Substitutions in a minibinder directed at bacterial guanylate kinase

The target was bacterial guanylate kinase: MSDRGLIMVVSAPSGTGKTTICRQVLRDFPDLAFSVSYTTRKPRPGEVDGRDYYFVSEEEFRERIEKGEFVEWVVNYGNYYGTSFKDLEEKLNQGKDVMCDVEFRGARAIKERYEEGVFIYILPPDLTELKNRLGRRGFESPEVIERRFSQAVDEIKSIFWYDYVIFNDKLERAVENLKAIYMAEKCRRSRLERKISEFLCKVSGGDKNGQNND

The starting minibinder was: ELEDYEELFKKLGYELYDKKYYDYGDNNRYYEYHYKNKDGYEIRAYVYYDDDGDPYKYYFIFFR

Backbone model:
Amino acid sequence: MSDRGLIMVVSAPSGTGKTTICRQVLRDFPDLAFSVSYTTRKPRPGEVDGRDYYFVSEEEFRERIEKGEFVEWVVNYGNYYGTSFKDLEEKLNQGKDVMCDVEFRGARAIKERYEEGVFIYILPPDLTELKNRLGRRGFESPEVIERRFSQAVDEIKSIFWYDYVIFNDKLERAVENLKAIYMAEKCRRSRLERKISEFLCKVSGGDKNGQNND
Amino acid sequence: ELEDYEELFKKLGYELYDKKYYDYGDNNRYYEYHYKNKDGYEIRAYVYYDDDGDPYKYYFIFFR
Repeated sequence: MSDRGLIMVVSAPSGTGKTTICRQVLRDFPDLAFSVSYTTRKPRPGEVDGRDYYFVSEEEFRERIEKGEFVEWVVNYGNYYGTSFKDLEEKLNQGKDVMCDVEFRGARAIKERYEEGVFIYILPPDLTELKNRLGRRGFESPEVIERRFSQAVDEIKSIFWYDYVIFNDKLERAVENLKAIYMAEKCRRSRLERKISEFLCKVSGGDKNGQNND
Repeated sequence: ELEDYEELFKKLGYELYDKKYYDYGDNNRYYEYHYKNKDGYEIRAYVYYDDDGDPYKYYFIFFR
């Protein structure tokens, strides 16, 4: 019966500054958690199990795959990483708000399980800037940059199911826009229906001595 | 390696029904495999190949 937490899913093409924007929002809302992934790589010095990652064996990771616990997982040169539906569901049912940083393919899978989730896509201000940001490594050939640009354009053609788009021209403005979306979504009437019903239930209990002939 | 994952998907009741290829350049050439079960739930698998033609990255998504 506790109020369910809000899930925010943030996606962006490579090089748009998504990580910086998300980190600043998380700093300003301590009760908004970032999604904790599972991994089979060993912890680095200073990393904490259950905070930075859930560090598990390959055998345990495969068992969780078999149980259908993951939204998505990747195997990259022998290292496994996965996002767990089970973990997301547990946090949300505890009333915790969660932000996920997920590319658009995985974000669609989250949408199909969490229709009430908030899906935000971050873009550079125009296609020229998109191409410029994709080329900022400085060592890429023009052919590689053009192919990355083509892939990004194809991805953008597939994002019209997202709830919000933020054009990141100025970092400070993009951060304020993401904060505004979070705060507004917490006030959505459909998320507050049980609280409104509880508010209204006190009306019938407050009429003990209030009968009069007016 | 994909065969190992496909055997798992088959045990979970999923069967391959579509396969697509995309070429976005160096280390970004991949096949997109589509699996579904009797309830219409999907698994999508993306298998990336390096310039030598060896698979180096697998990305799997469960849709329900």

All structures and binding outcomes were computed predictions, with no experimental support.

The variant Y58→L with F63→N was evaluated for binding, and the prediction was strongly unfavorable. In the parent, binder Y58 had paired its backbone with target V75, while F63 lay against target R108 and A109. The variant could not be placed reliably on the target. Loss of aromatic surface was a plausible cause, although neither substitution was isolated.

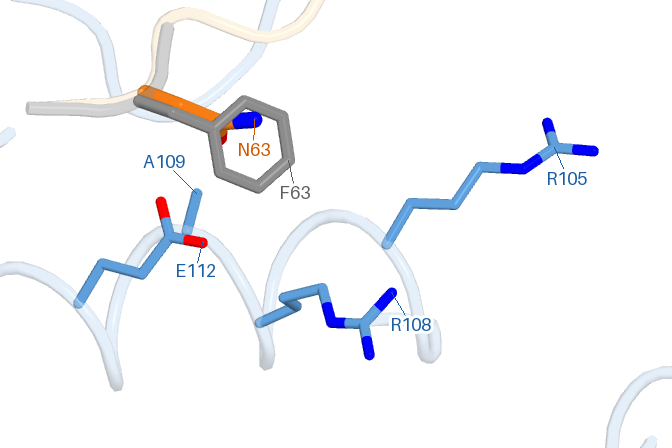
F63→N near target R105, R108, A109 and E112, with the old side chain gray, the new one orange and target residues blue. These views use one predicted model apiece and draw its polar contacts as dashes; the text follows the consensus of the predictions, so the two can differ.

I61→V with F63→Y appeared to make the binder more potent than the parent in predicted binding. The smaller valine kept contact with target R105 but not G106. Binder Y63 retained target R108 and A109, reached E112 and hydrogen-bonded to the R105 backbone, suggesting a use for the added hydroxyl. The binder backbone also gained hydrogen bonds to target E112 and R113. Both substitutions were carried forward.

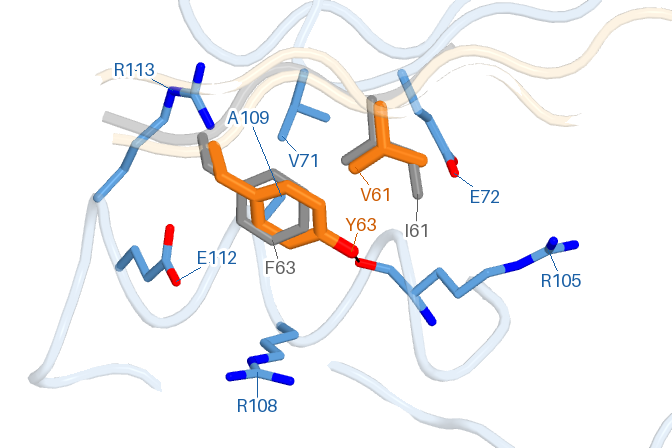
I61→V and F63→Y with target R105, R108, A109 and E112.

E1→K with Y5→F left predicted binding about the same. Binder position 1 went from grazing target V75 to having no stable contact. F5 exchanged the tyrosine's hydrogen bond to target Y80 for nonpolar contact with V75 and Y80, perhaps an even trade. The parent was retained.

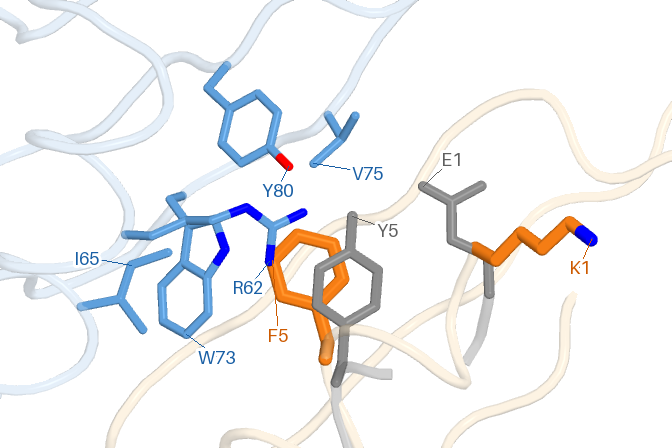
E1→K and Y5→F with target W73, V75 and Y80.

Following Y56→F and F62→L, predicted binding was enhanced. Binder L62 preserved the backbone pairing with target V71, but its side chain met G68 instead of W73, and binder R64 gained a hydrogen bond to the G68 backbone. F56 only brushed target Y77, against which the tyrosine had rested. With other contacts also lost, the gain had no clear structural explanation. This variant became the parent.

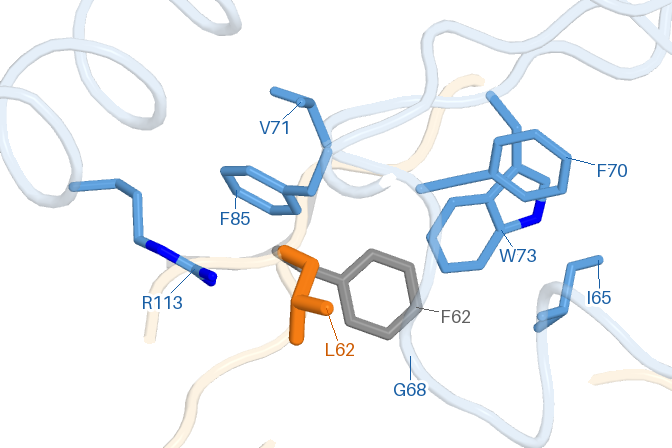
F62→L with target G68, V71 and W73.

For N28→H with F60→N, modelled binding showed a large loss relative to the parent. Binder N28 had hydrogen-bonded to target Q151, and F60 had engaged target W73 through both backbone and ring. No dependable bound structure emerged, possibly because a polar asparagine could not replace that ring, although H28 may have contributed.

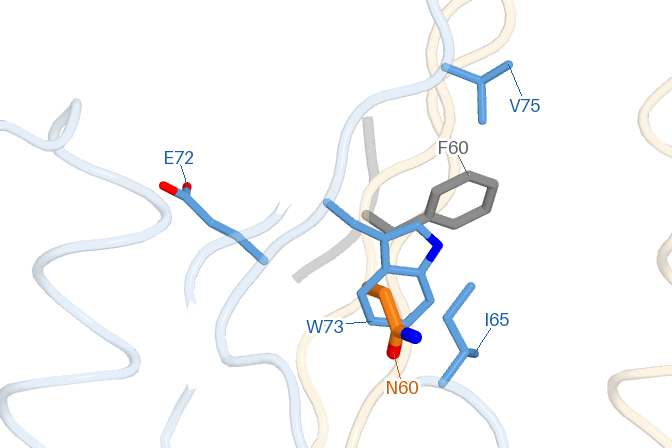
F60→N near target I65, W73 and V75, with the variant superimposed on the parent's pose.

E1→S with Y5→F was assessed, and the predicted effect on binding was neutral. Binder position 1 remained unengaged. Y5 had no persistent contact in this parent, whereas F5 settled against target W73, V75 and Y80. The added contacts brought no evident advantage, and neither substitution was kept.

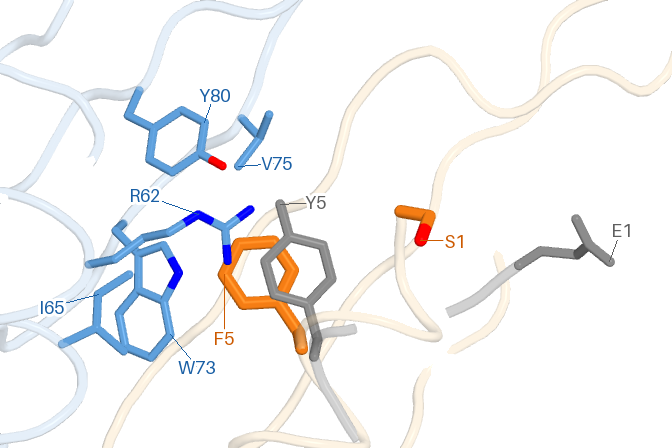
E1→S and Y5→F with target W73, V75 and Y80.

D26→E with Y48→E appeared to make the binder less potent in predicted binding. Binder D26 had formed a salt bridge with target R147, which the longer glutamate did not reproduce despite its equal charge. E48 lost the tyrosine's hydrogen bond to target R105. Side-chain placement thus seemed to matter more than simply offering acids to these arginines.

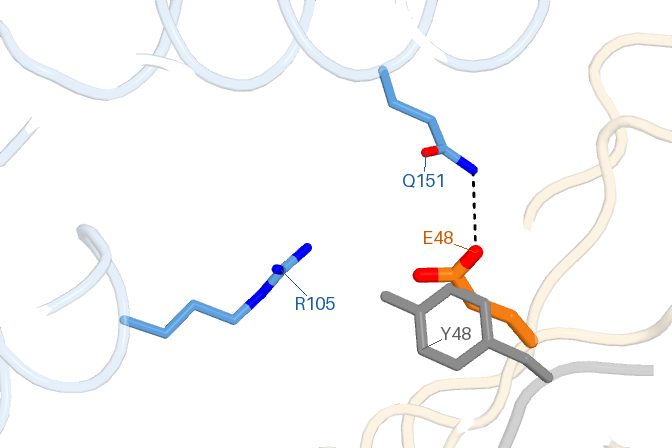
Y48→E with target R105 and Q151.

L8→K with Y24→F weakened predicted binding. Binder L8 had leaned on target E66, whereas the lysine brought a positive charge near target R62, and the salt bridge from binder K11 to E66 disappeared. F24, lacking a hydroxyl, lost the hydrogen bond to target D154 and kept only its contact with Q151. Either repulsion or the missing bonds could have been responsible.

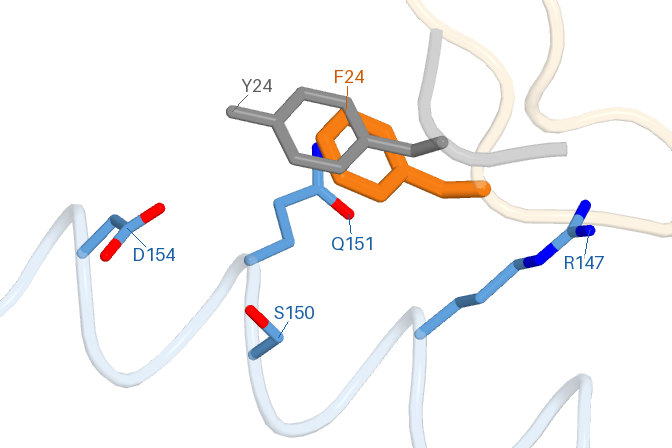
Y24→F with target S150, Q151 and D154.

Following Y48→Q and Y58→M, computed binding was reduced. Binder M58 maintained the backbone and side-chain contacts with target V75. Q48, however, gave up the hydrogen bond to target R105, and binder N28 lost its bond to target Q151. This again suggested a need for the reach of Y48, though an effect of M58 could not be excluded.

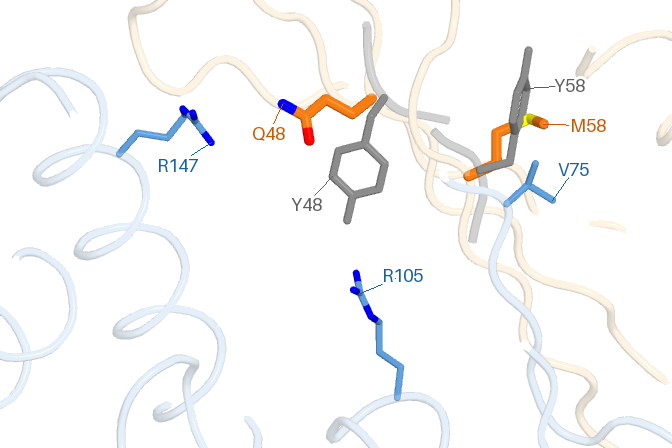
Y48→Q and Y58→M with target V75, R105 and R147.

For F60→V with R64→E, the predicted result was a loss of binding relative to the parent. Binder E64 replaced a like-charge approach to target R113 with a salt bridge, and V60 still paired with and touched target W73. However, binder K11 and L12 lost target E66, and L62 lost target G68. The smaller valine may have covered W73 less well, outweighing the improved charge match.

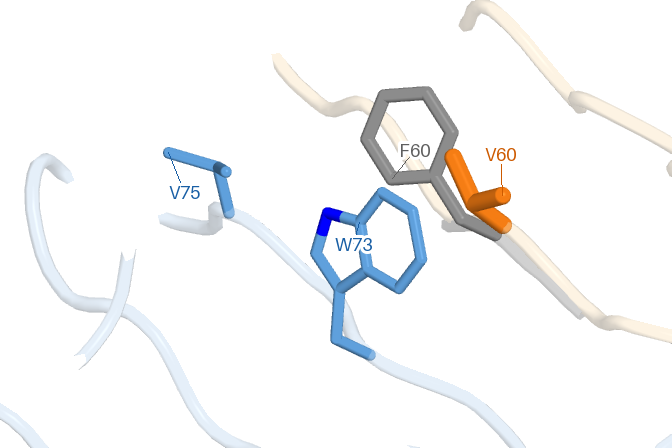
F60→V with target W73 and V75.

G25→S with Y46→H was evaluated, and the binding prediction was unfavorable. Binder S25 added a hydrogen bond to target S150, and H46, like the tyrosine, lay against target R105. Yet binder Y24 lost target Q151 and its hydrogen bond to D154, and Y63 lost its bond to the R105 backbone, so the cost may have been indirect.

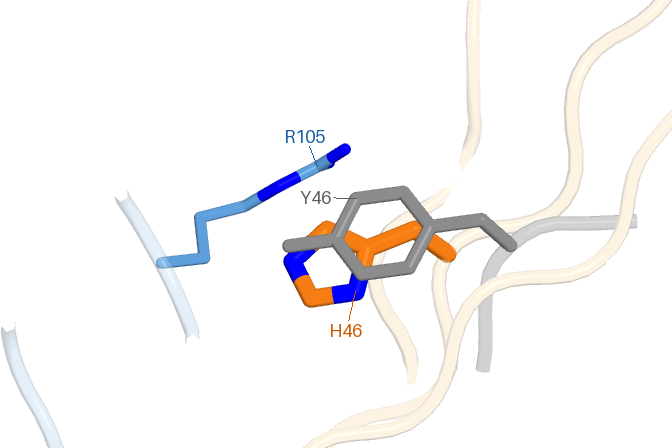
Y46→H with target R105.

Y24→T with F60→V appeared to make the binder far less potent in predicted binding. The short threonine abandoned the tyrosine's contacts with target S150, Q151 and D154, while binder V60 remained against target W73. Both variants containing V60 fared poorly, and the larger loss here plausibly reflected removal of the ring at position 24.

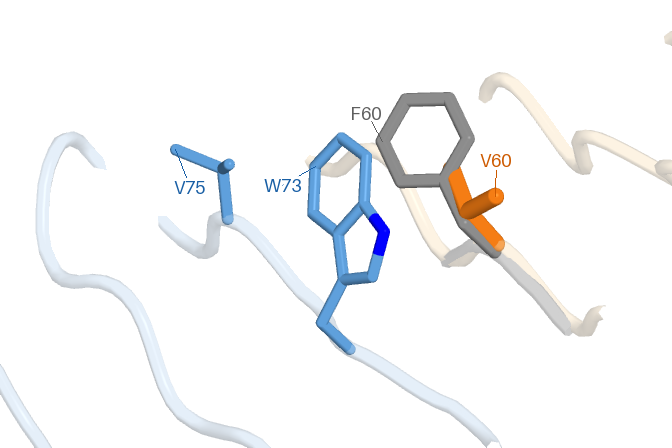
F60→V beside target W73 and V75.

Y24→N with Y63→R lowered predicted binding. Binder N24 kept a hydrogen bond to target D154 but lacked the ring's broader contact. R63 formed a salt bridge with target E112, but approached the positive R108 and lost the bond to the R105 backbone. Polar pairing alone seemed a poor replacement for these tyrosines.

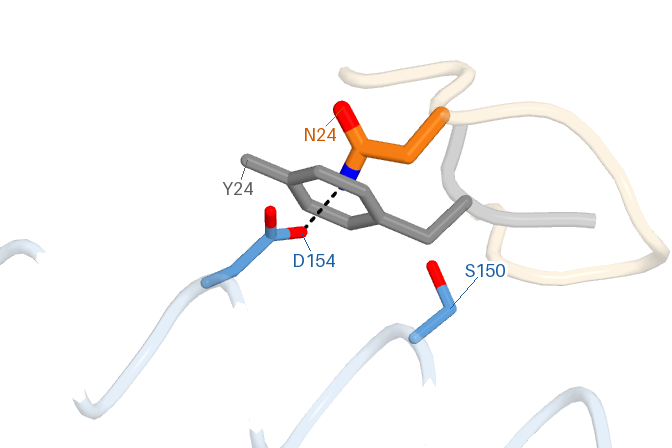
Y24→N with target S150 and D154, with the parent binder superimposed on the variant's pose.

Following D26→Y and Y59→K, predicted binding was greatly reduced. Binder Y59 had hydrogen-bonded to target E72, E103 and the G106 backbone while lying against V74 and R105. Lysine formed salt bridges with both glutamates but lost R105 and G106, suggesting that charge could not substitute for the tyrosine's fit. Binder Y26 also forfeited the salt bridge to target R147, which may have added to the loss.

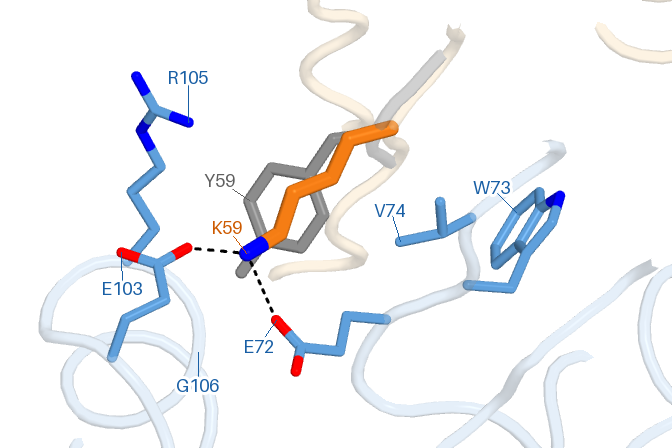
Y59→K with target E72, V74, E103, R105 and G106.

For Y5→F with L8→M, modelled binding showed a gain over the parent. Unlike Y5, binder F5 nestled against target I65, W73, V75 and Y80. M8 extended the leucine's contact with target E66 to R62 and I65, although binder K11 lost its salt bridge. Since the earlier F5 variants had been neutral, the flexible, uncharged methionine probably contributed, alone or together with F5. Both were adopted.

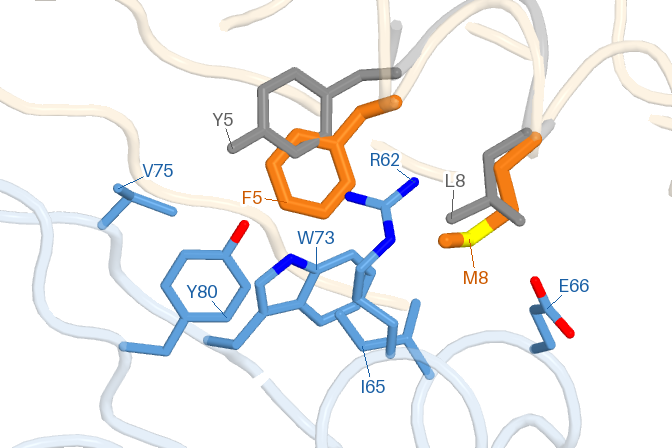
Y5→F and L8→M with target R62, I65, E66, W73, V75 and Y80.

The best design combined Y5→F, L8→M, Y56→F, I61→V, F62→L and F63→Y, and was predicted to bind far better than the starting design, with a confidently modelled interface: ELEDFEEMFKKLGYELYDKKYYDYGDNNRYYEYHYKNKDGYEIRAYVYYDDDGDPFKYYFVLYR

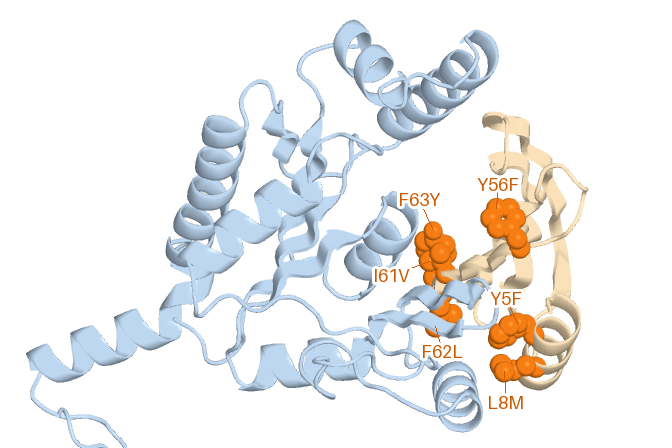
The final complex, with the target pale blue, the binder pale orange and the substituted side chains as orange spheres.

Overall, the predictions favored a binder strand whose positions 58, 60 and 62 paired with the backbone of target V75, W73 and V71. Along it, they favored phenylalanine at 60 against target W73, tyrosine at 59 between E72 and E103, and tyrosine at 63 against the helix bearing R105, while aliphatic residues sufficed at 61 and 62. On one flank, binder Y24 supplied a ring and hydroxyl for target Q151 and D154, and binder Y46 and Y48 engaged R105. On the other, nonpolar binder residues at 5 and 8 covered the surface around target I65.

Because substitutions came in pairs, individual preferences remained inferences. The predictions nonetheless argued against shrinking the aromatic residues at binder positions 24, 48 and 60, placing a positive charge near target R62 or R108, and trading a well-fitted tyrosine for a salt bridge.